Client: A valine on one of the target's strands sits among the aromatic side chains of my nanobody. The target is a nucleotidyltransferase from the Terrabacteria group.

Target sequence: MEEKQLRQILRALREELNTALGEECVENIILYGSRARGDARDDSDIDVLIVLRNNFKYGAMLKKTSRVVAKLSLENDVVISRAFATRQQYEQSKIPFLMNVRREGIAV

Starting nanobody: EVQLVESGGGLVQAGESLRLSCAASGSTSGIDIMGWYRQPPGKQREGVAAITDTGDLVYAESVKGRFAISKANAKNTVYLQMNSLRPEDTAVYYCKVYKGKSSYWGQGTQVTVSS

Backbone model:
């Protein structure tokens, strides 16, 4: 997958998430994993952390985003894997996963 | 951890139908997307169909009107009804489920459509 295509998919993801969740709900989208590191295979997932402005219930956020994720995955022949955090969790959490995303992630 | 058991693949003639199933077991609470991908010979894997836990359906354009995805919530099982099969539908079909930030693949089932 070329970087131009990846950037187009990530831009579409942000736009559709803003529509599905409402404006100003998404603080940022952080690409992480092999595609952020530059060692992805063509069939690697697109791993994203969706950083939200406000507190959320994880299950509810999965439900609100599932159609967008499914649609973009199929339209682009990719697999998009998603995680969520508040801005505070992303910036301050010492959980290894979030520490790794801060270290290697690329803001979209 | 989620385990996926796929079934229903095989060899068929063009124009015939097959029904694929994928049963999810293990820690299945929280699965929110179930779907199918396929890898044709010598090509990259491509999306086929997906269903969300709220019942939204998504299809690849190449299969709209011929394939139907459905699920049995009580069984954590997703189905793919494939009608009017064409030689171009020949592929290994993979079940995929999403649970939180994790996703799980099945082992794949071969579908071969002869002319």

Consultant: That is target Val79, touched by binder Tyr37, Lys96, Tyr98 and Trp105, while CDR1 and CDR2 lie against a neighbouring helix. All structures and binding effects here are computed, not measured. Numbering runs sequentially along each chain, without an antibody scheme. Each variant is compared with the parent, the best design so far.

Client: What does T52F do? In CDR2, Thr52 rests against target Ser66.

Consultant: It comes out far behind in the prediction, with no reliable bound arrangement. A phenyl ring is probably too bulky this close to the helix.

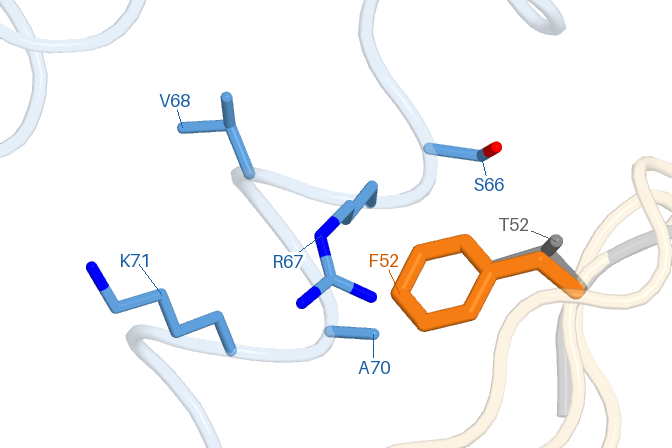
T52F overlaid on the parent's pose near target Ser66, Arg67 and Ala70, with the old side chain gray, the new one orange and target residues blue. Dashes in these pictures mark polar contacts in a single prediction; some don't hold up in repeat predictions, and the text doesn't count them.

Client: And D56E with K101H? Asp56 in CDR2 forms a salt bridge with target Arg67, and Lys101 in CDR3 touches target Ala83.

Consultant: Predicted binding is about the same, so the parent stays. Both new residues touch the same partners, though Glu56 loses the salt bridge, which suggests that pairing is dispensable.

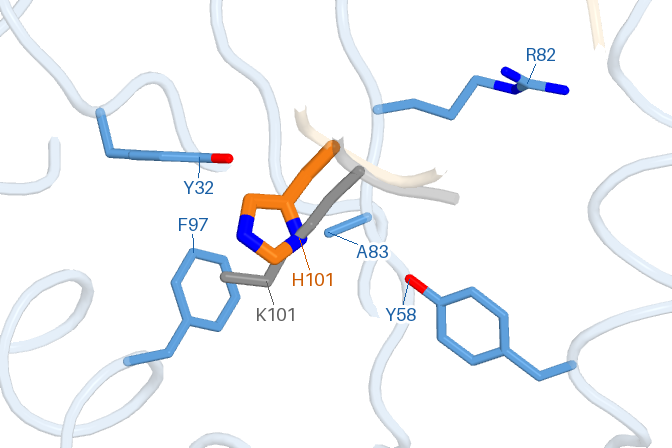
K101H with target Arg82, Ala83 and Phe97.

Client: What about T52D with V58I? Thr52 meets target Ser66, and Val58, also in CDR2, lies against target Lys71 and Leu74.

Consultant: The pair is expected to hurt badly, and no trustworthy complex emerges. Burying a charge or crowding the helix could be responsible, but the two effects cannot be separated.

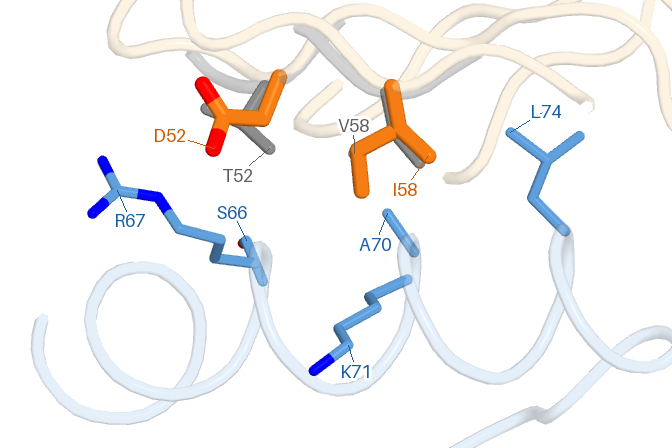
T52D and V58I with target Ser66, Ala70, Lys71 and Leu74.

Client: How about Y59I with S103A? Tyr59 in CDR2 grazes target Leu74, and Ser103 in CDR3 just reaches target Asp45 and Ser81.

Consultant: The prediction is essentially level. Ile59 has no lasting contact and Ala103 brushes target Val79, while binder Tyr37 and Val58 pick up target Asp77 and Ala70, respectively. Both replaced positions seem peripheral.

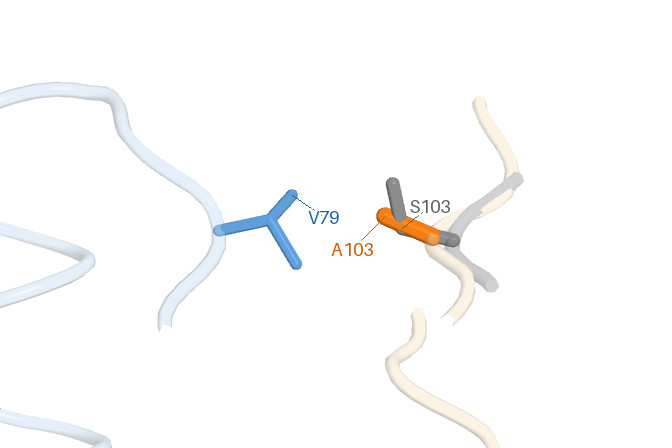
S103A near target Val79, with the old binder overlaid on the new pose.

Client: Suppose Y59I comes with D32R. Tyr59 skims target Leu74, while Asp32 in CDR1 touches target Leu62 and forms a salt bridge with target Arg82.

Consultant: Little changes in the prediction. Arg32 sits near the like charge of target Arg82, Ile59 makes no steady contact, and binder Ile33 loses target Val69. The same gains at binder Tyr37 and Val58 appear and may compensate.

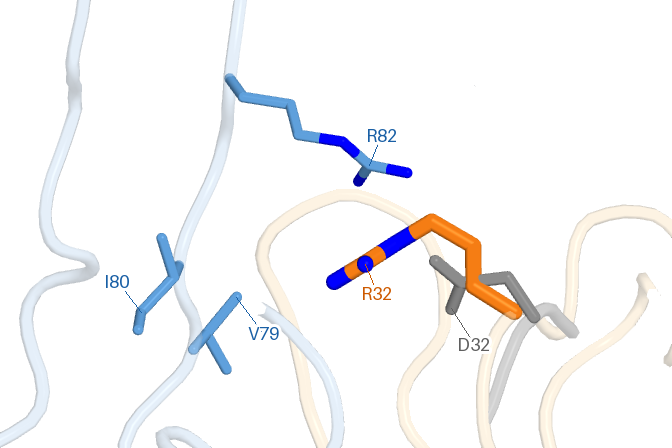
D32R near target Val79, Ile80 and Arg82, with the old binder overlaid on the new pose.

Client: What happens with I33V? Ile33 in CDR1 nestles against target Ser66, Val69 and Ala70.

Consultant: It is predicted to bind far worse, and its placement becomes uncertain. Valine is only one carbon smaller, so isoleucine's full reach probably matters for filling this largely nonpolar patch.

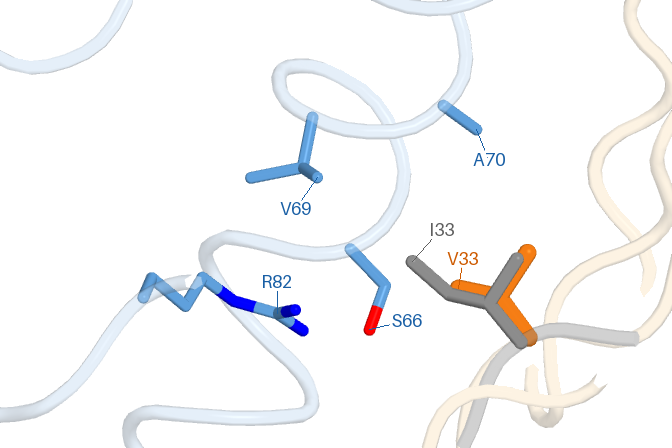
I33V with target Ser66, Val69 and Ala70.

Client: And Y98F? Tyr98 in CDR3 leans on target Val79.

Consultant: That is expected to make no real difference. Phe98 keeps the contact, so the hydroxyl appears unnecessary in this parent.

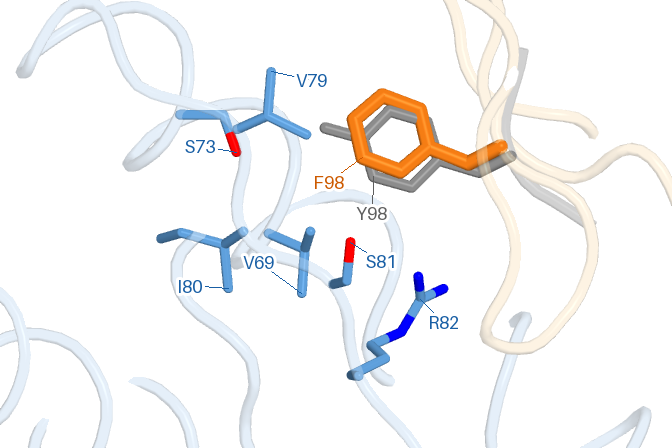
Y98F with target Ser73, Val79 and Ser81.

Client: What of D32W, given Asp32's contacts with target Leu62 and Arg82?

Consultant: It ties in the prediction. Trp32 gives up both and touches target Val69. Binder Ile33 loses that valine and binder Thr52 loses target Ser66, while the gains at binder Tyr37 and Val58 recur. The contacts seem merely redistributed.

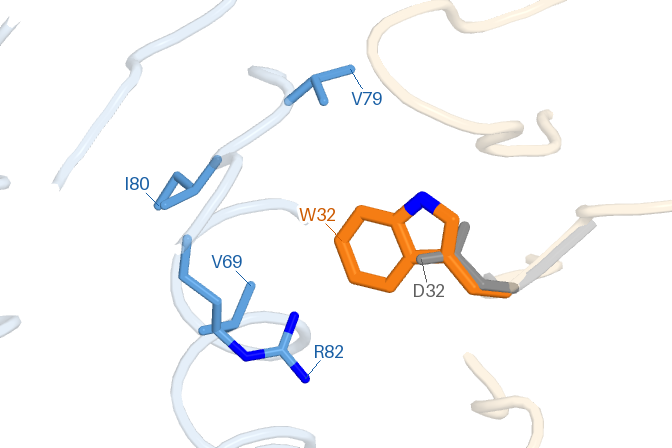
D32W near target Val69 and Arg82, with the old binder overlaid on the new pose.

Client: How does K101R fare? Lys101 lies against target Ala83.

Consultant: It comes out ahead in the prediction and becomes the parent. Arg101 keeps that contact and also reaches target Phe97. Its longer side chain ends in a flat guanidinium group, which plausibly suits an aromatic neighbour.

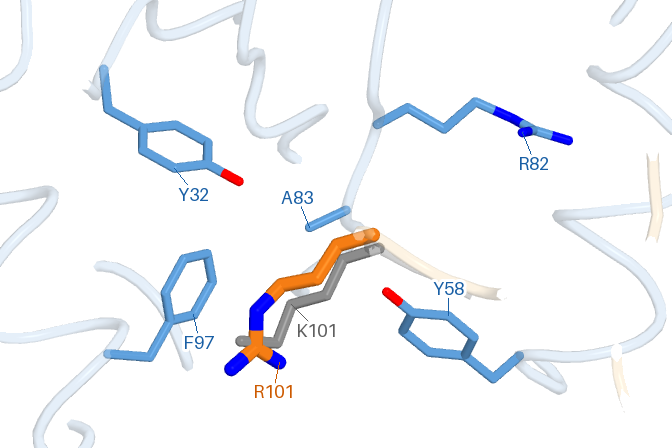
K101R with target Ala83 and Phe97.

Client: What about D53E with K96Y? In this parent, Asp53 in CDR2 grazes target Lys63 and Ser66, and Lys96 in CDR3 touches target Val79.

Consultant: This variant is predicted to bind far better, and both replacements are carried forward. Glu53 only brushes target Lys63, and Tyr96 stays against target Val79. Elsewhere, binder Asp32 gains a hydrogen bond to target Ser66, binder Tyr98 moves its hydrogen bond from target Ser73 to Ser81, and binder Ile33 loses target Ser66 and Val69. A ring may suit the valine's surroundings better than a charge does, but neither replacement can take the credit alone.

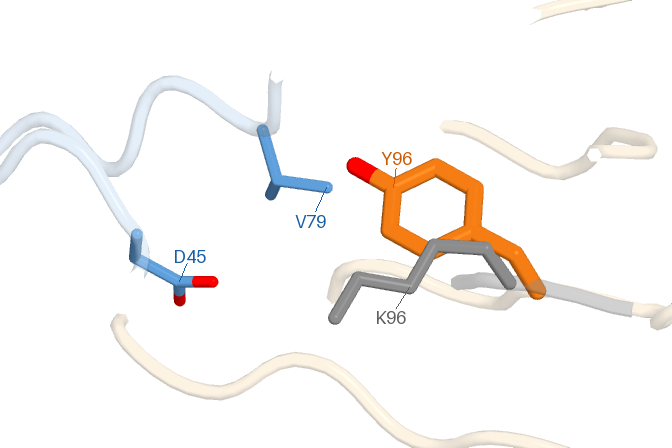
K96Y with target Asp45 and Val79.

Client: And D32N with D56E? Asp32 now engages target Ser66 and Arg82, and Asp56 rests on target Arg67.

Consultant: Expected binding hardly moves, so neither is kept. Asn32 hydrogen-bonds to both partners, apparently standing in for the charge, and Glu56 retains its contact. Binder Glu53 settles against target Lys63, while binder Tyr96 leaves target Val79.

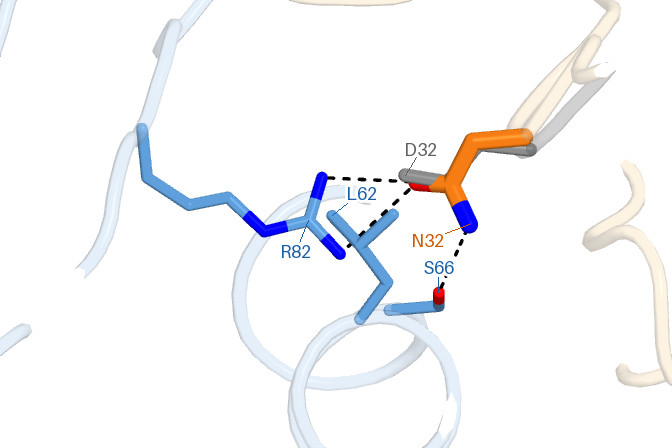
D32N with target Leu62, Ser66 and Arg82.

Client: How about V58N with Y98F? Val58 covers target Ala70, Lys71 and Leu74. Tyr98 hydrogen-bonds to target Ser81 and the backbone of target Arg82.

Consultant: They fall far behind in the prediction. Asn58 keeps only target Lys71, and Phe98 lies along target Val79, Ile80 and Ser81 without those hydrogen bonds. Binder Asp32 loses target Ser66 and binder Tyr96 loses target Val79, though binder Ile33 regains target Val69. A polar amide on a nonpolar patch is the likelier cause, but Y98F's neutral result comes from a different parent.

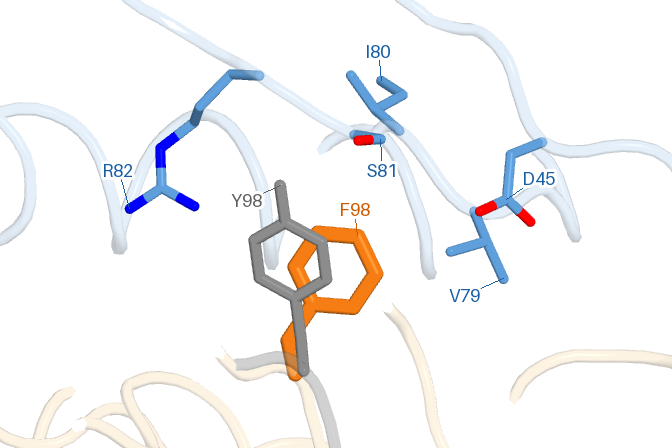
Y98F with target Val79, Ile80, Ser81 and Arg82.

Client: What does Y98M do, starting from those same bonds to target Ser81 and Arg82?

Consultant: It is expected to help, and it joins the parent. Met98 touches target Ser81 without either hydrogen bond, and binder Asp32, Ile33 and Tyr96 shift just as in the previous variant. A flexible side chain may fit better, though the contacts do not really explain the gain. Since those bonds seem expendable, suspicion of V58N grows.

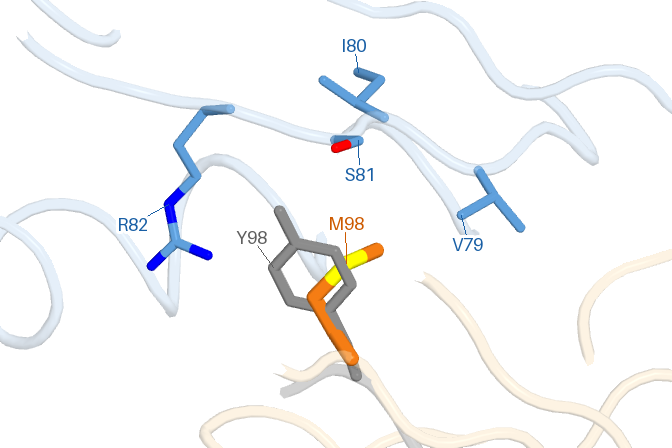
Y98M with target Val79, Ile80, Ser81 and Arg82.

Client: And E53W? Glu53 only just reaches target Lys63.

Consultant: The prediction is about even, and the parent stays. Trp53 touches target Leu62 and Lys63, and both it and binder Asp32 hydrogen-bond to target Ser66. However, binder Arg101 loses a backbone hydrogen bond to target Ser81, perhaps offsetting the gains.

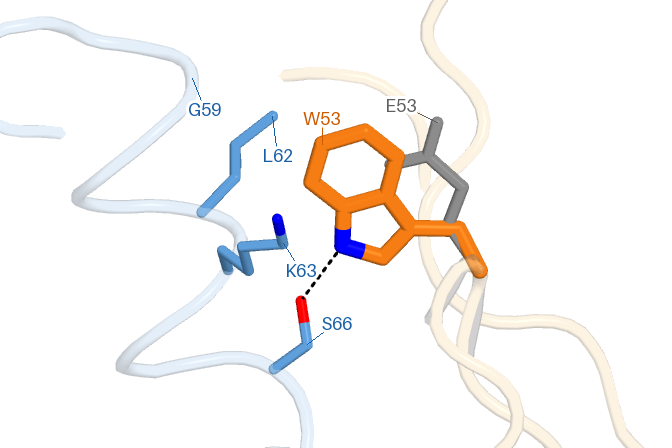
E53W with target Leu62, Lys63 and Ser66.

Client: What about G100F? Gly100 in CDR3 has a glancing contact with target Arg82.

Consultant: It is predicted to bind about as well as the parent. Phe100 finds target Leu62, but binder Arg101 again loses that backbone bond, possibly another even trade.

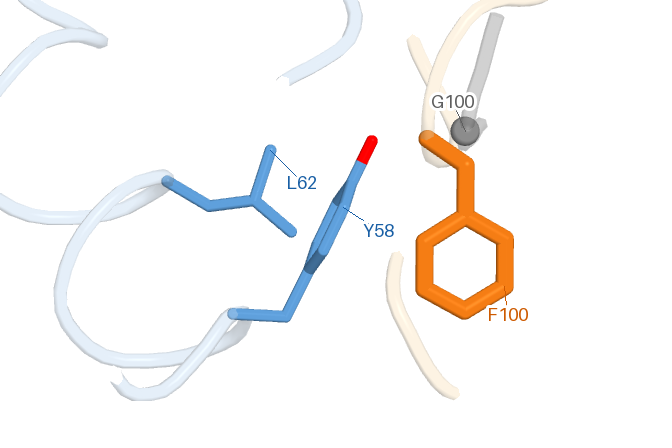
G100F with target Tyr58 and Leu62.

Client: How does D32E do? Asp32 holds its salt bridge with target Arg82.

Consultant: It is expected neither to help nor to hurt. Glu32 exchanges the bridge for contact with target Leu62, again suggesting that the bridge contributes little.

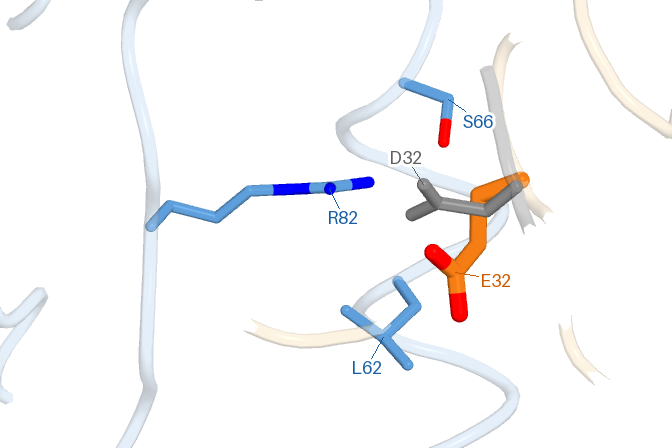
D32E with target Leu62, Ser66 and Arg82.

Client: And D32W with R101Q? Asp32 pairs with target Arg82. Arg101 touches target Ala83 and Phe97 and has its backbone bond to target Ser81.

Consultant: That variant comes out behind in the prediction. Trp32 moves to target Leu62 and Lys63, and Gln101 keeps only target Ala83. Losing arginine's reach is the likelier cause, since D32W alone is neutral, albeit in the starting design.

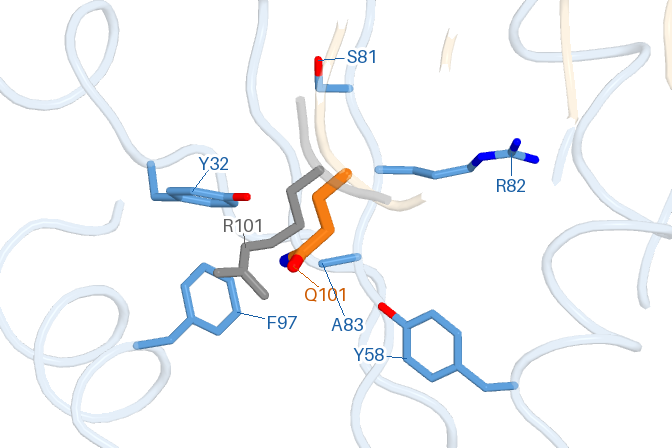
R101Q with target Ser81, Ala83 and Phe97.

Client: What of L57E? Leu57 in CDR2 skims target Arg67.

Consultant: Predicted binding is much the same. Glu57 has no stable partner, so the position probably lies outside the working interface. Binder Arg45 loses its hydrogen bond to the backbone of target Asp43, at no evident cost.

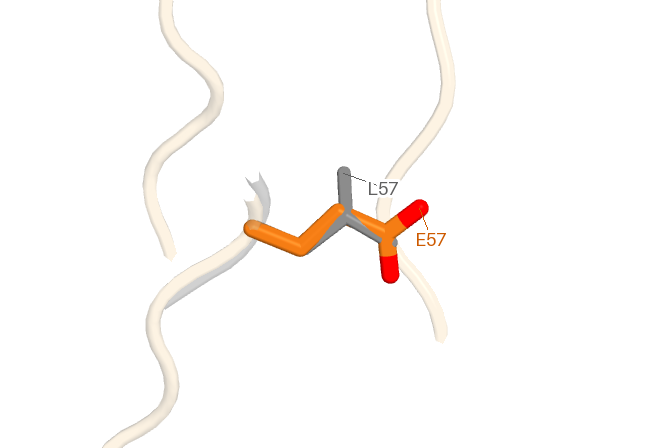
L57E, with no target residue close enough to be drawn.

Client: What happens with A50L? Ala50 in CDR2 sits against target Leu74.

Consultant: It draws level in the prediction and is not kept. Leu50 adds target Ala70, and binder Tyr96 regains target Val79. There seems to be room here, but no reward for filling it.

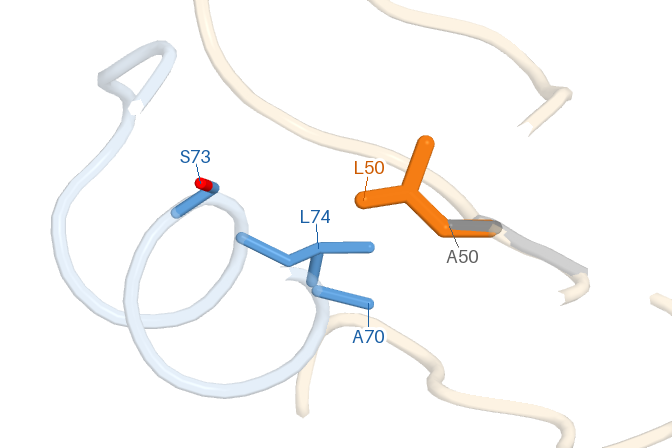
A50L with target Ala70, Ser73 and Leu74.

Client: Which design is best overall?

Consultant: The one carrying D53E, K96Y, Y98M and K101R, which is predicted to bind far better than the start.

Final nanobody: EVQLVESGGGLVQAGESLRLSCAASGSTSGIDIMGWYRQPPGKQREGVAAITETGDLVYAESVKGRFAISKANAKNTVYLQMNSLRPEDTAVYYCYVMKGRSSYWGQGTQVTVSS

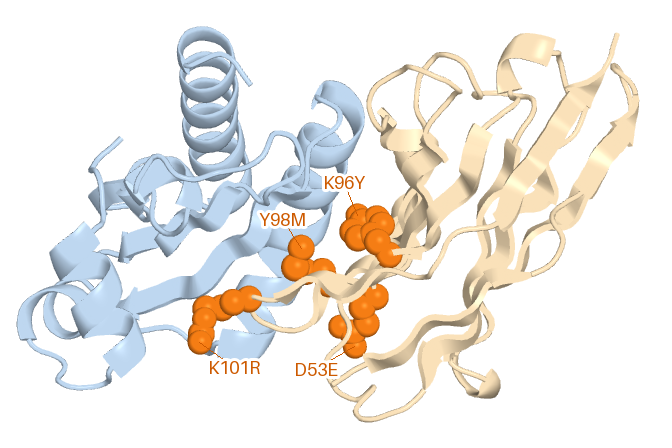
The whole final complex, with the target pale blue, the binder pale orange and side chains that differ from the start as orange spheres.

Client: So what does this target want from a binder?

Consultant: Along the helix, the predictions favor closely fitted, uncharged side chains: binder Ile33 on target Val69 and Ala70, binder Thr52 on target Ser66, and binder Val58 on target Ala70, Lys71 and Leu74. They argue against shortening Ile33 or putting a large ring at 52. Charge at 52 and changes at 58 also look risky, though that evidence comes from paired replacements.

Along the strand, they favor a long, flat-tipped arginine at binder position 101, reaching target Ala83 and Phe97, and a flexible methionine at 98, against target Ser81. Binder Tyr96 and Glu53 are favored as a pair. The framework's Tyr37, Gly47 and Trp105 hold target Asp77 through Val79, although no variant tests them.

The salt bridges from binder positions 32 and 56 appear optional, and extra bulk at 50, 53 or 100 adds contact without improving predicted binding.